# Nanobody substitutions against a plasmid stabilization protein

The target is a bacterial plasmid stabilization system protein.

Target sequence: MRILWHDAAVFELEEAALYYGGIDDELGQRFTTAAEIVIAEINARPELKRKFDGEARKARLKRFPYAIVYWIDGSDLRIIAVMHLHREPGYWHKRVE

Starting nanobody, numbered sequentially rather than by an antibody scheme: EVQLVESGGGLVQPGRSLTLSCAASGFTLSISFLGWYRQAPGKQRELVAAIYGDRTFYADSVKGRFTISRDNAKNSIYLQMNSLRPEDTALYYCAALDSITRKAYWGQGTQVTVSS

Computed backbone of the complex, before any changes:
Amino acid sequence: MRILWHDAAVFELEEAALYYGGIDDELGQRFTTAAEIVIAEINARPELKRKFDGEARKARLKRFPYAIVYWIDGSDLRIIAVMHLHREPGYWHKRVE
Amino acid sequence: EVQLVESGGGLVQPGRSLTLSCAASGFTLSISFLGWYRQAPGKQRELVAAIYGDRTFYADSVKGRFTISRDNAKNSIYLQMNSLRPEDTALYYCAALDSITRKAYWGQGTQVTVSS
């Protein structure tokens, strides 16, 4: 599928990578790799995870307290959030038109 | 290798302004995220302002008072801080992320103290 990023999701990914990289360079790279792996898994099987909030689905990163929030829009896989699990549920709702 | 050096911190009275500068060397085309962070004593480091591509971000606590900008000719980013408050007292860090290598670069920080 074509992967389309909401700008706020890109910002969240970059902010998290910067945060972990400030602790340790390898940790920042592991975070990015973990996110890329999950996105590749989502793209390979977009409907594997059930819907959890409206049409949105989520997939958790291994070893990091983050989830990828996504929406299947026709042939497009839309990345809505790179969500820290301690954020208020649904804070990303404004990003889904 | 990217190196970041902050300057412009100091002691100022409430209501005054400061401009922080971050001089960068070794920037490549793949550096697409640039930001200012701050850490007050006893608090977690927080993002204050960032540039990502053509977009900017501001923490709610600084919106309307702080402005982030970039000067590519000087390889520098700036934080204009207006209407400073005592709660803006913190160590301010410049940070950059390489979108390709995923390396994070942090400066050493510059202290801003807002006190009467």

All structures and outcomes here are computed predictions that no experiment has verified.

## Round 1: R55→E and R102→N

Binder R55, in CDR2, forms a salt bridge with target D7. Binder R102, in CDR3, forms one with target E14 and touches T32. Is binding weaker or stronger with both replaced?

Result: Weaker, the model predicts.

The variant cannot be placed reliably. Losing positive charge beside acidic residues may be the cause, but the two effects are inseparable here.

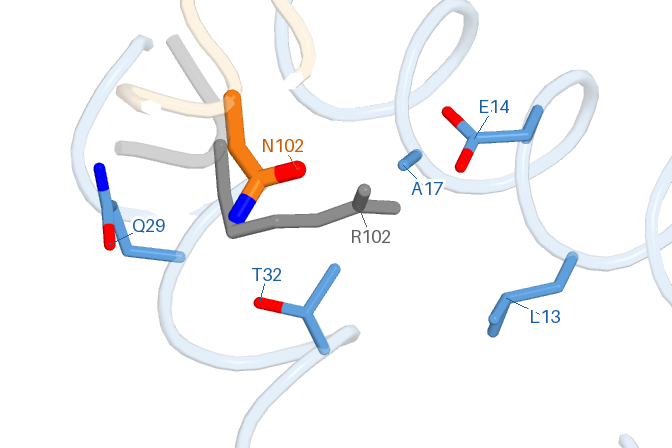
R102→N near target E14 and T32, with the old side chain gray, the new one orange and target residues blue. Each close-up shows one of several predicted models, with close polar atoms joined by dashes; only those that persist from model to model count as bonds in the text.

## Round 2: R102→H and A104→K

In CDR3, R102 pairs with target E14, while A104 sits against target L18 and G21. Does this variant improve binding?

Result: No, a predicted regression.

No dependable binding arrangement emerges. Histidine is mostly uncharged and lysine is much longer than alanine, so either could be responsible.

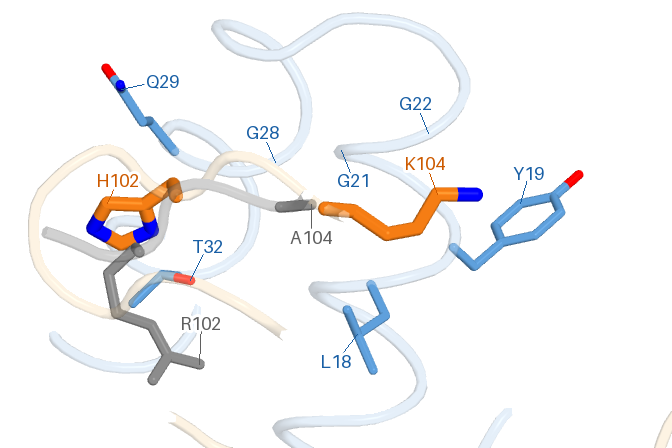
R102→H and A104→K with target L18, G21 and T32.

## Round 3: R102→P

Proline replaces the arginine that reaches target E14 and T32. How does this alter the interaction?

Result: The modelled interaction is diminished.

The binder's position becomes uncertain. Proline removes the charge and restricts the loop's backbone, and both may matter.

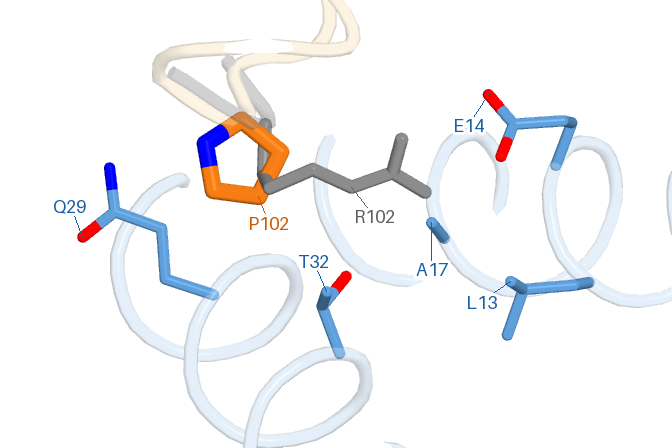
R102→P overlaid on the parent's pose, near target E14 and T32.

## Round 4: F57→W and R102→K

F57, in CDR2, rests against target F11, and R102 pairs with target E14. What is the net effect of tryptophan and lysine here?

Result: No net effect is predicted, and the parent sequence stays.

W57 still meets target F11. K102 touches target T32 but lacks the salt bridge, so a long, positive side chain may matter more than that exact pairing, unless W57 is compensating.

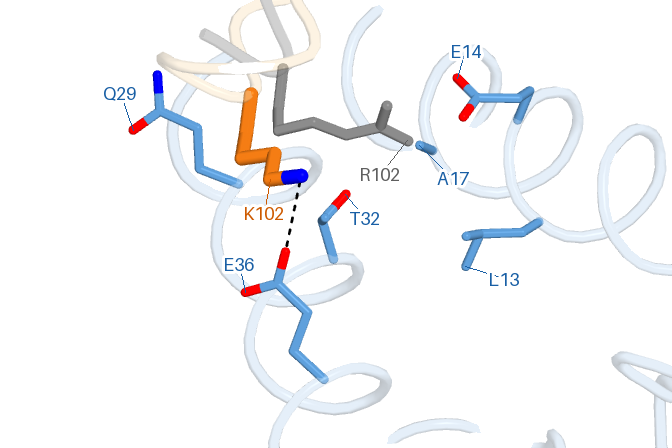
R102→K with target E14, T32 and E36.

## Round 5: R55→Q

Neutral glutamine replaces the arginine paired with target D7. In which direction does this push binding?

Result: Nowhere much, by prediction, so the arginine remains.

Q55 only grazes target D7. That salt bridge appears dispensable, perhaps because water competes for both charges.

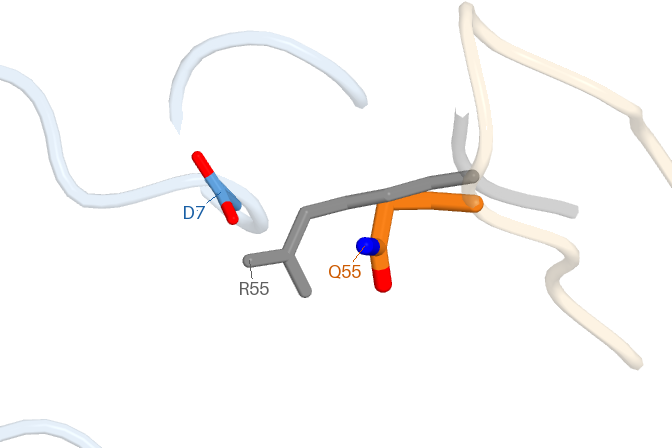
R55→Q beside target D7.

## Round 6: R102→N

Asparagine again replaces the arginine contacting target E14 and T32, this time as the only substitution. Weaker or stronger?

Result: Predicted binding is weaker.

The model finds no convincing placement, so this substitution is harmful by itself. As with histidine and proline, missing positive charge is a plausible reason.

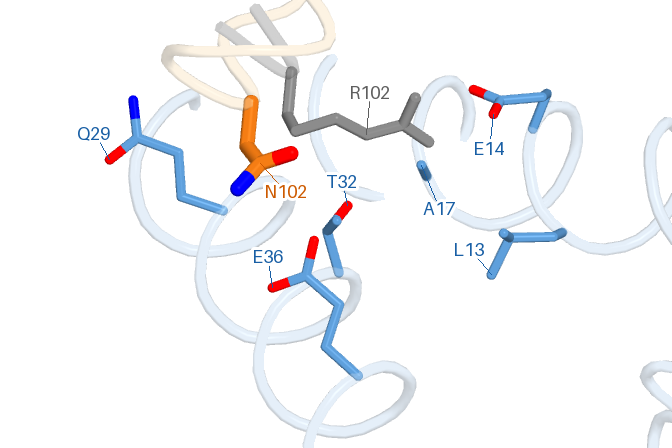
R102→N with target E14, T32 and E36.

## Round 7: R55→K and F57→I

These CDR2 positions contact target D7 and F11, respectively. Are lysine and isoleucine an improvement?

Result: No, computed binding is about the same, and neither is kept.

K55 preserves the salt bridge and I57 still touches target F11, suggesting that position 57 needs no aromatic ring.

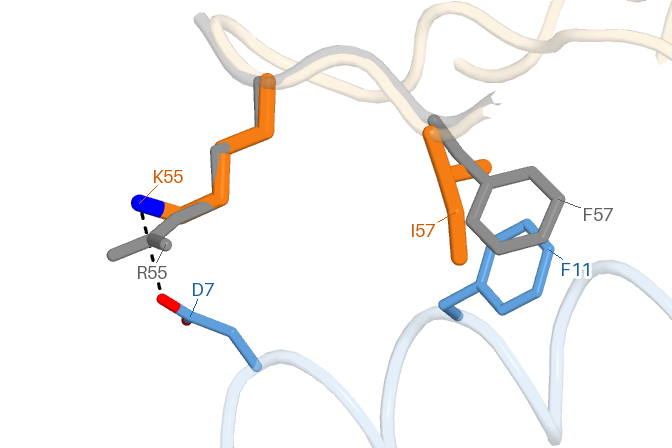
R55→K and F57→I with target D7 and F11.

## Round 8: Y52→L and F57→Q

In CDR2, Y52 lies against target V10 and E14, and F57 against target F11. How does replacing both rings alter the interaction?

Result: The predicted interaction is greatly enhanced, and this becomes the parent sequence.

L52 contacts target V10 and F11, and Q57 stays against F11. That target ring also gains binder R55 as a neighbor and loses binder L47. Slimmer side chains may let CDR2 fit around it better, though neither substitution can take sole credit.

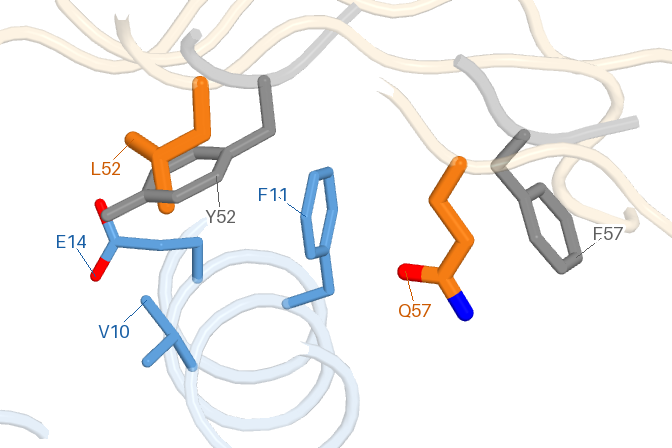
Y52→L and F57→Q with target V10, F11 and E14.

## Round 9: I31→G

I31, in CDR1, has no consistent contact with the target. What is the net effect of removing its side chain?

Result: A net gain in predicted binding, so G31 joins the parent sequence.

Glycine makes no lasting contact either, and binder R102 loses touch with target T32. The contacts do not explain the gain, though added loop flexibility might.

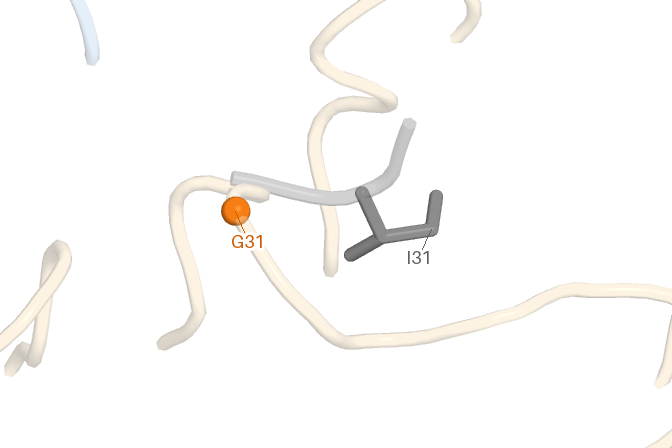
I31→G, with the old binder overlaid on the new pose and no target residue close enough to draw.

## Round 10: F33→N and R102→T

F33, in CDR1, spans target F11, E14, E15 and L18, while R102 pairs with target E14. In which direction do two small polar residues push binding?

Result: Sharply downward, the model predicts.

No reliable complex emerges. The variant gives up both a broad nonpolar surface and a positive charge, and each probably costs something.

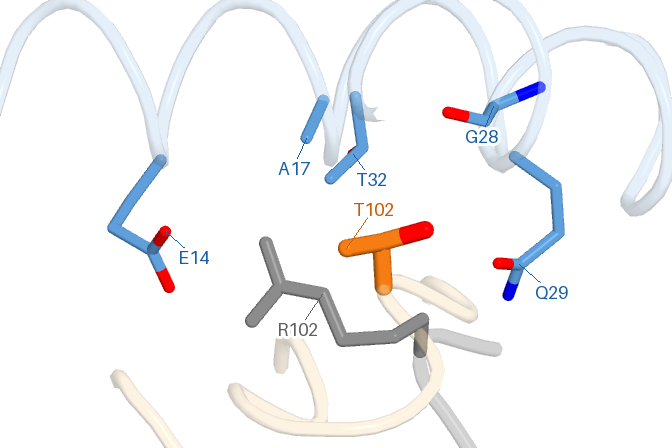
R102→T overlaid on the parent's pose, near target E14 and T32.

## Round 11: Q57→T and L97→F

Binder Q57 touches target F11, and L97, in CDR3, fits against target E14, A17 and L18. Is this variant weaker or stronger?

Result: Weaker, as modelled.

Both new residues keep those partners, but other contacts shift. Binder R102 gains a salt bridge to target E36, while the binder loses its R55 salt bridge to target D7, its L47 contact with target E15 and its T101 backbone hydrogen bond to target Q29. The bulkier F97 may displace the binder, though T57 could contribute.

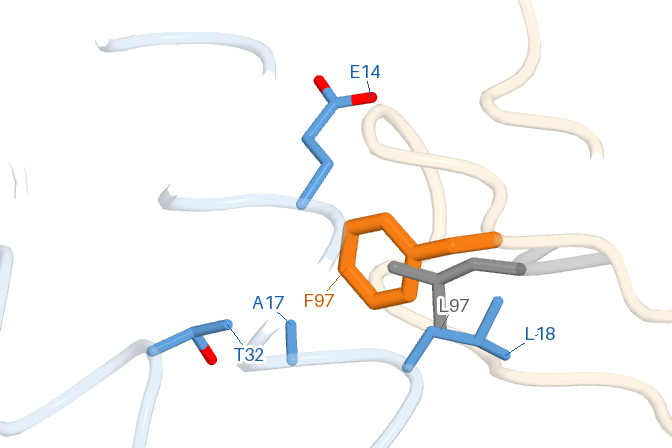
L97→F with target E14, A17 and L18.

## Round 12: A104→H

The methyl group of binder A104 nestles against target L18 and G21. Does histidine improve binding?

Result: No, a large regression is predicted.

H104 keeps both contacts and adds a hydrogen bond to the backbone of target A17, but binder K103 loses target D25. Glycine allows a close approach to the target helix, which a ring probably obstructs despite the extra bond.

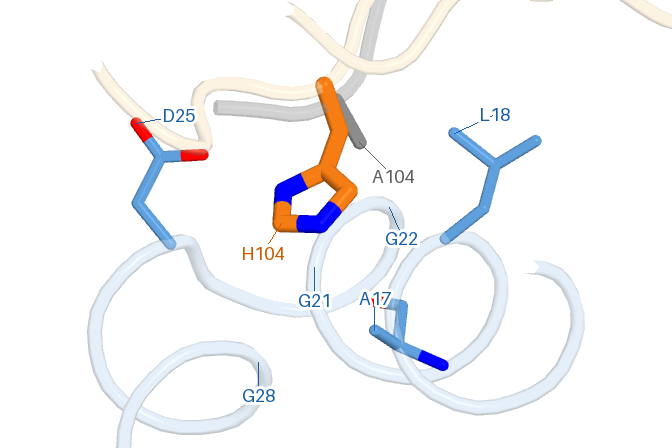
A104→H with target A17, L18, G21 and D25.

## Round 13: F33→V and A96→I

Binder F33 covers target F11, E14, E15 and L18, whereas A96, in CDR3, only brushes L18. How do these branched replacements alter the interaction?

Result: The computed interaction is greatly diminished.

The binding geometry is unresolved. Valine may be too short to replace the ring, or isoleucine may distort the base of CDR3.

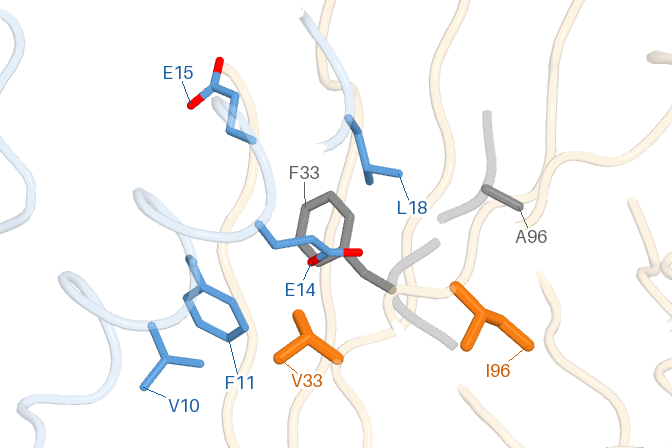
F33→V and A96→I with target F11, E14, E15 and L18.

## Round 14: L29→I and Q57→H

L29, in CDR1, makes no sustained target contact, and Q57 touches target F11. What is the net effect of changing both?

Result: Essentially none is predicted, and the parent sequence stands.

I29 likewise lacks a regular partner, and H57 meets target F11, consistent with position 57 being tolerant.

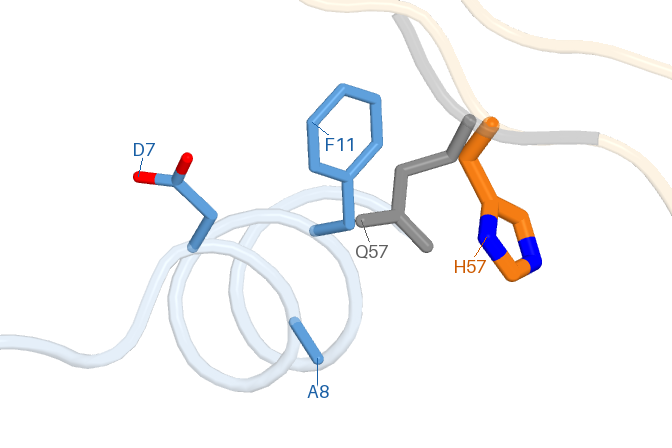
Q57→H with target D7, A8 and F11.

## Round 15: L52→I and A95→R

Binder L52 now touches only target F11, and A95, in CDR3, lies against target L18. In which direction does this pair push binding?

Result: Far downward, by prediction.

The model cannot settle on a placement. A long, charged arginine against nonpolar target L18 seems the likelier cause, but this round does not isolate it.

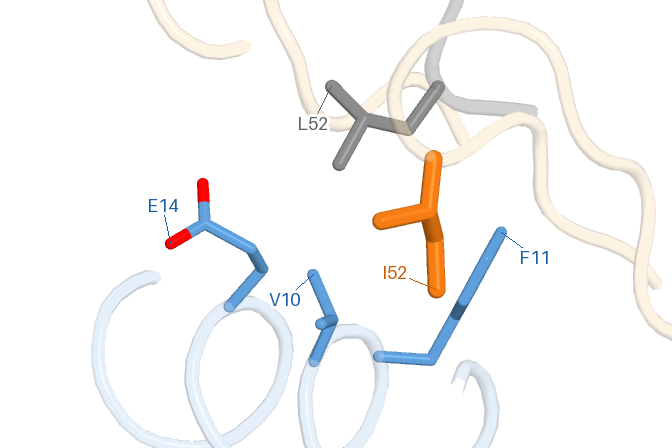
L52→I overlaid on the parent's pose, near target V10, F11 and E14.

## Round 16: A50→L and R55→P

Both CDR2 residues touch target F11, and R55 also pairs with target D7. Weaker or stronger with leucine and proline?

Result: Much weaker, the model predicts.

Both replacements still reach target F11, but position 55 loses target D7 and binder L47 loses target E15. Since round 5 tolerates losing the salt bridge, crowding by leucine or backbone strain from proline seems more likely.

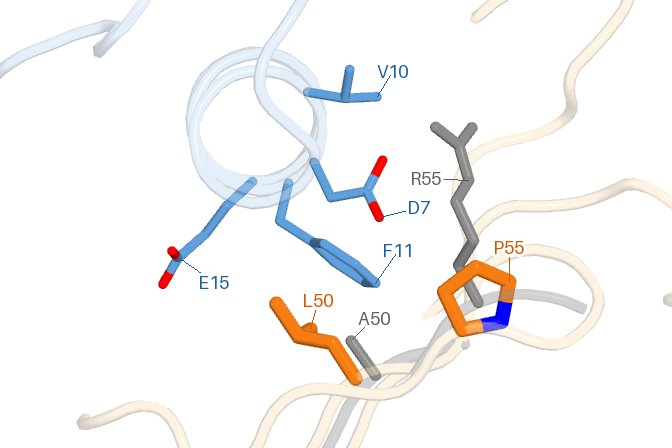
A50→L and R55→P with target D7, F11 and E15.

## Round 17: A50→M

Methionine replaces the small alanine beside target F11. Is this an improvement?

Result: No, a computed regression.

M50 touches target F11, but binder L47 again loses target E15. The same loss with two larger residues suggests that bulk at position 50 props the surfaces apart.

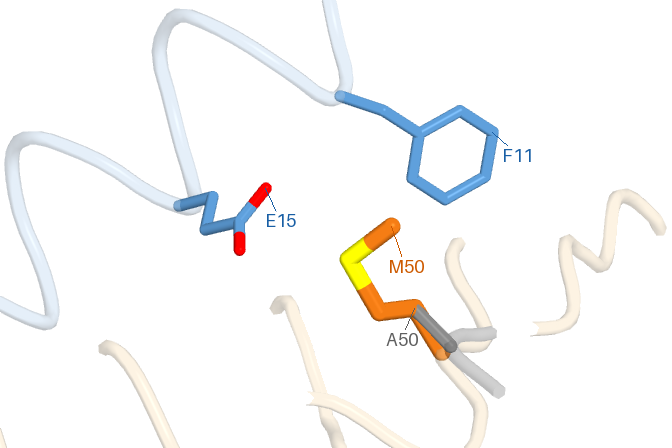
A50→M with target F11 and E15.

## Round 18: T56→L and A95→M

T56, in CDR2, scarcely reaches target F11, while binder A95 sits against target L18. How does enlarging both alter the interaction?

Result: The predicted interaction is greatly diminished.

No trustworthy arrangement emerges. Together with round 15, this suggests limited room at position 95, although both variants carry a second substitution.

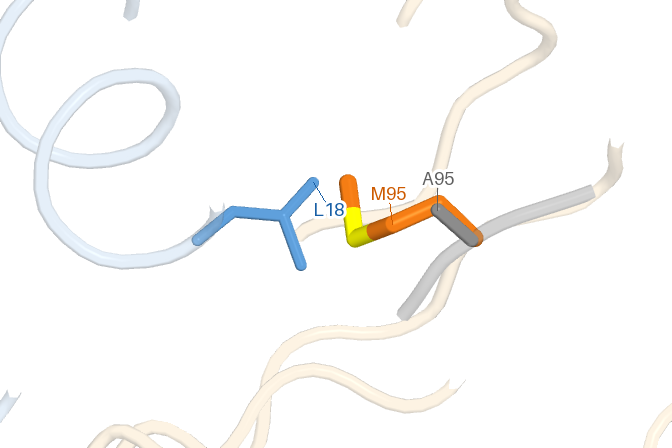
A95→M overlaid on the parent's pose, beside target L18.

## Round 19: L29→V and L52→I

Binder L29 has no persistent target partner, and L52 touches target F11. What is the net effect of these conservative substitutions?

Result: A net gain in modelled binding, and both are kept.

V29 has no regular partner either, I52 retains target F11, and binder T101 loses its backbone hydrogen bond to target Q29. These contacts do not explain the gain. Isoleucine's acceptability here does point to A95→R as the problem in round 15.

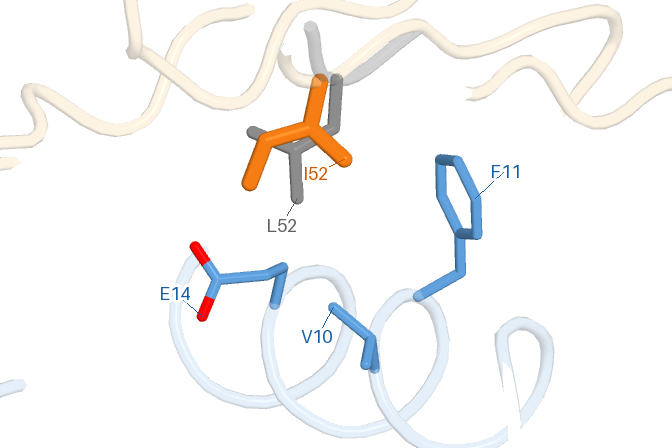
L52→I with target V10, F11 and E14.

## What the predictions favor

The best design comes from round 19. It differs from the start by L29→V, I31→G, Y52→I and F57→Q and is predicted to bind far better, with moderate confidence in its interface.

Final sequence: EVQLVESGGGLVQPGRSLTLSCAASGFTVSGSFLGWYRQAPGKQRELVAAIIGDRTQYADSVKGRFTISRDNAKNSIYLQMNSLRPEDTALYYCAALDSITRKAYWGQGTQVTVSS

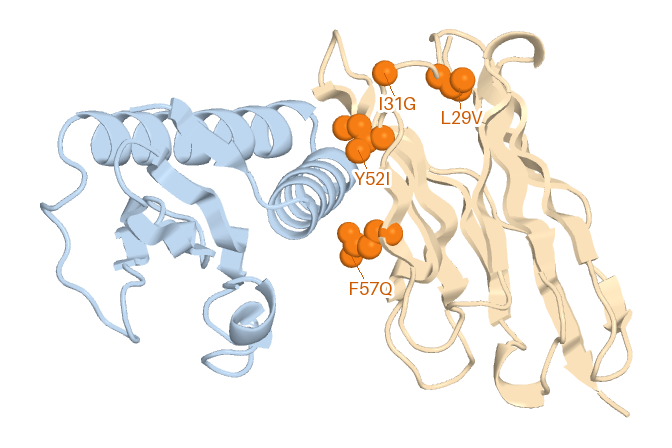
The final complex, with the target pale blue, the binder pale orange and side chains that differ from the start as orange spheres.

The predictions favor a close fit around target F11 and L18, two nonpolar residues on a helical face. Binder F33 spans both, and both variants that shrink it fare much worse, though neither changes it alone. Binder Y37, L97 and W106 also surround target L18. Near target F11, the favored combination is leucine or isoleucine at binder position 52 with glutamine at 57, although 57 appears tolerant.

The target's acidic E14, D7 and D25 pair with binder R102, R55 and K103, respectively. Positive charge looks important at 102 and optional at 55, while 103 is untested.

Above all, the predictions favor keeping the ring at binder position 33 and the charge at 102, and avoiding bulk at 50, 104 and probably 95, where alanine appears to let the nanobody sit close against the target.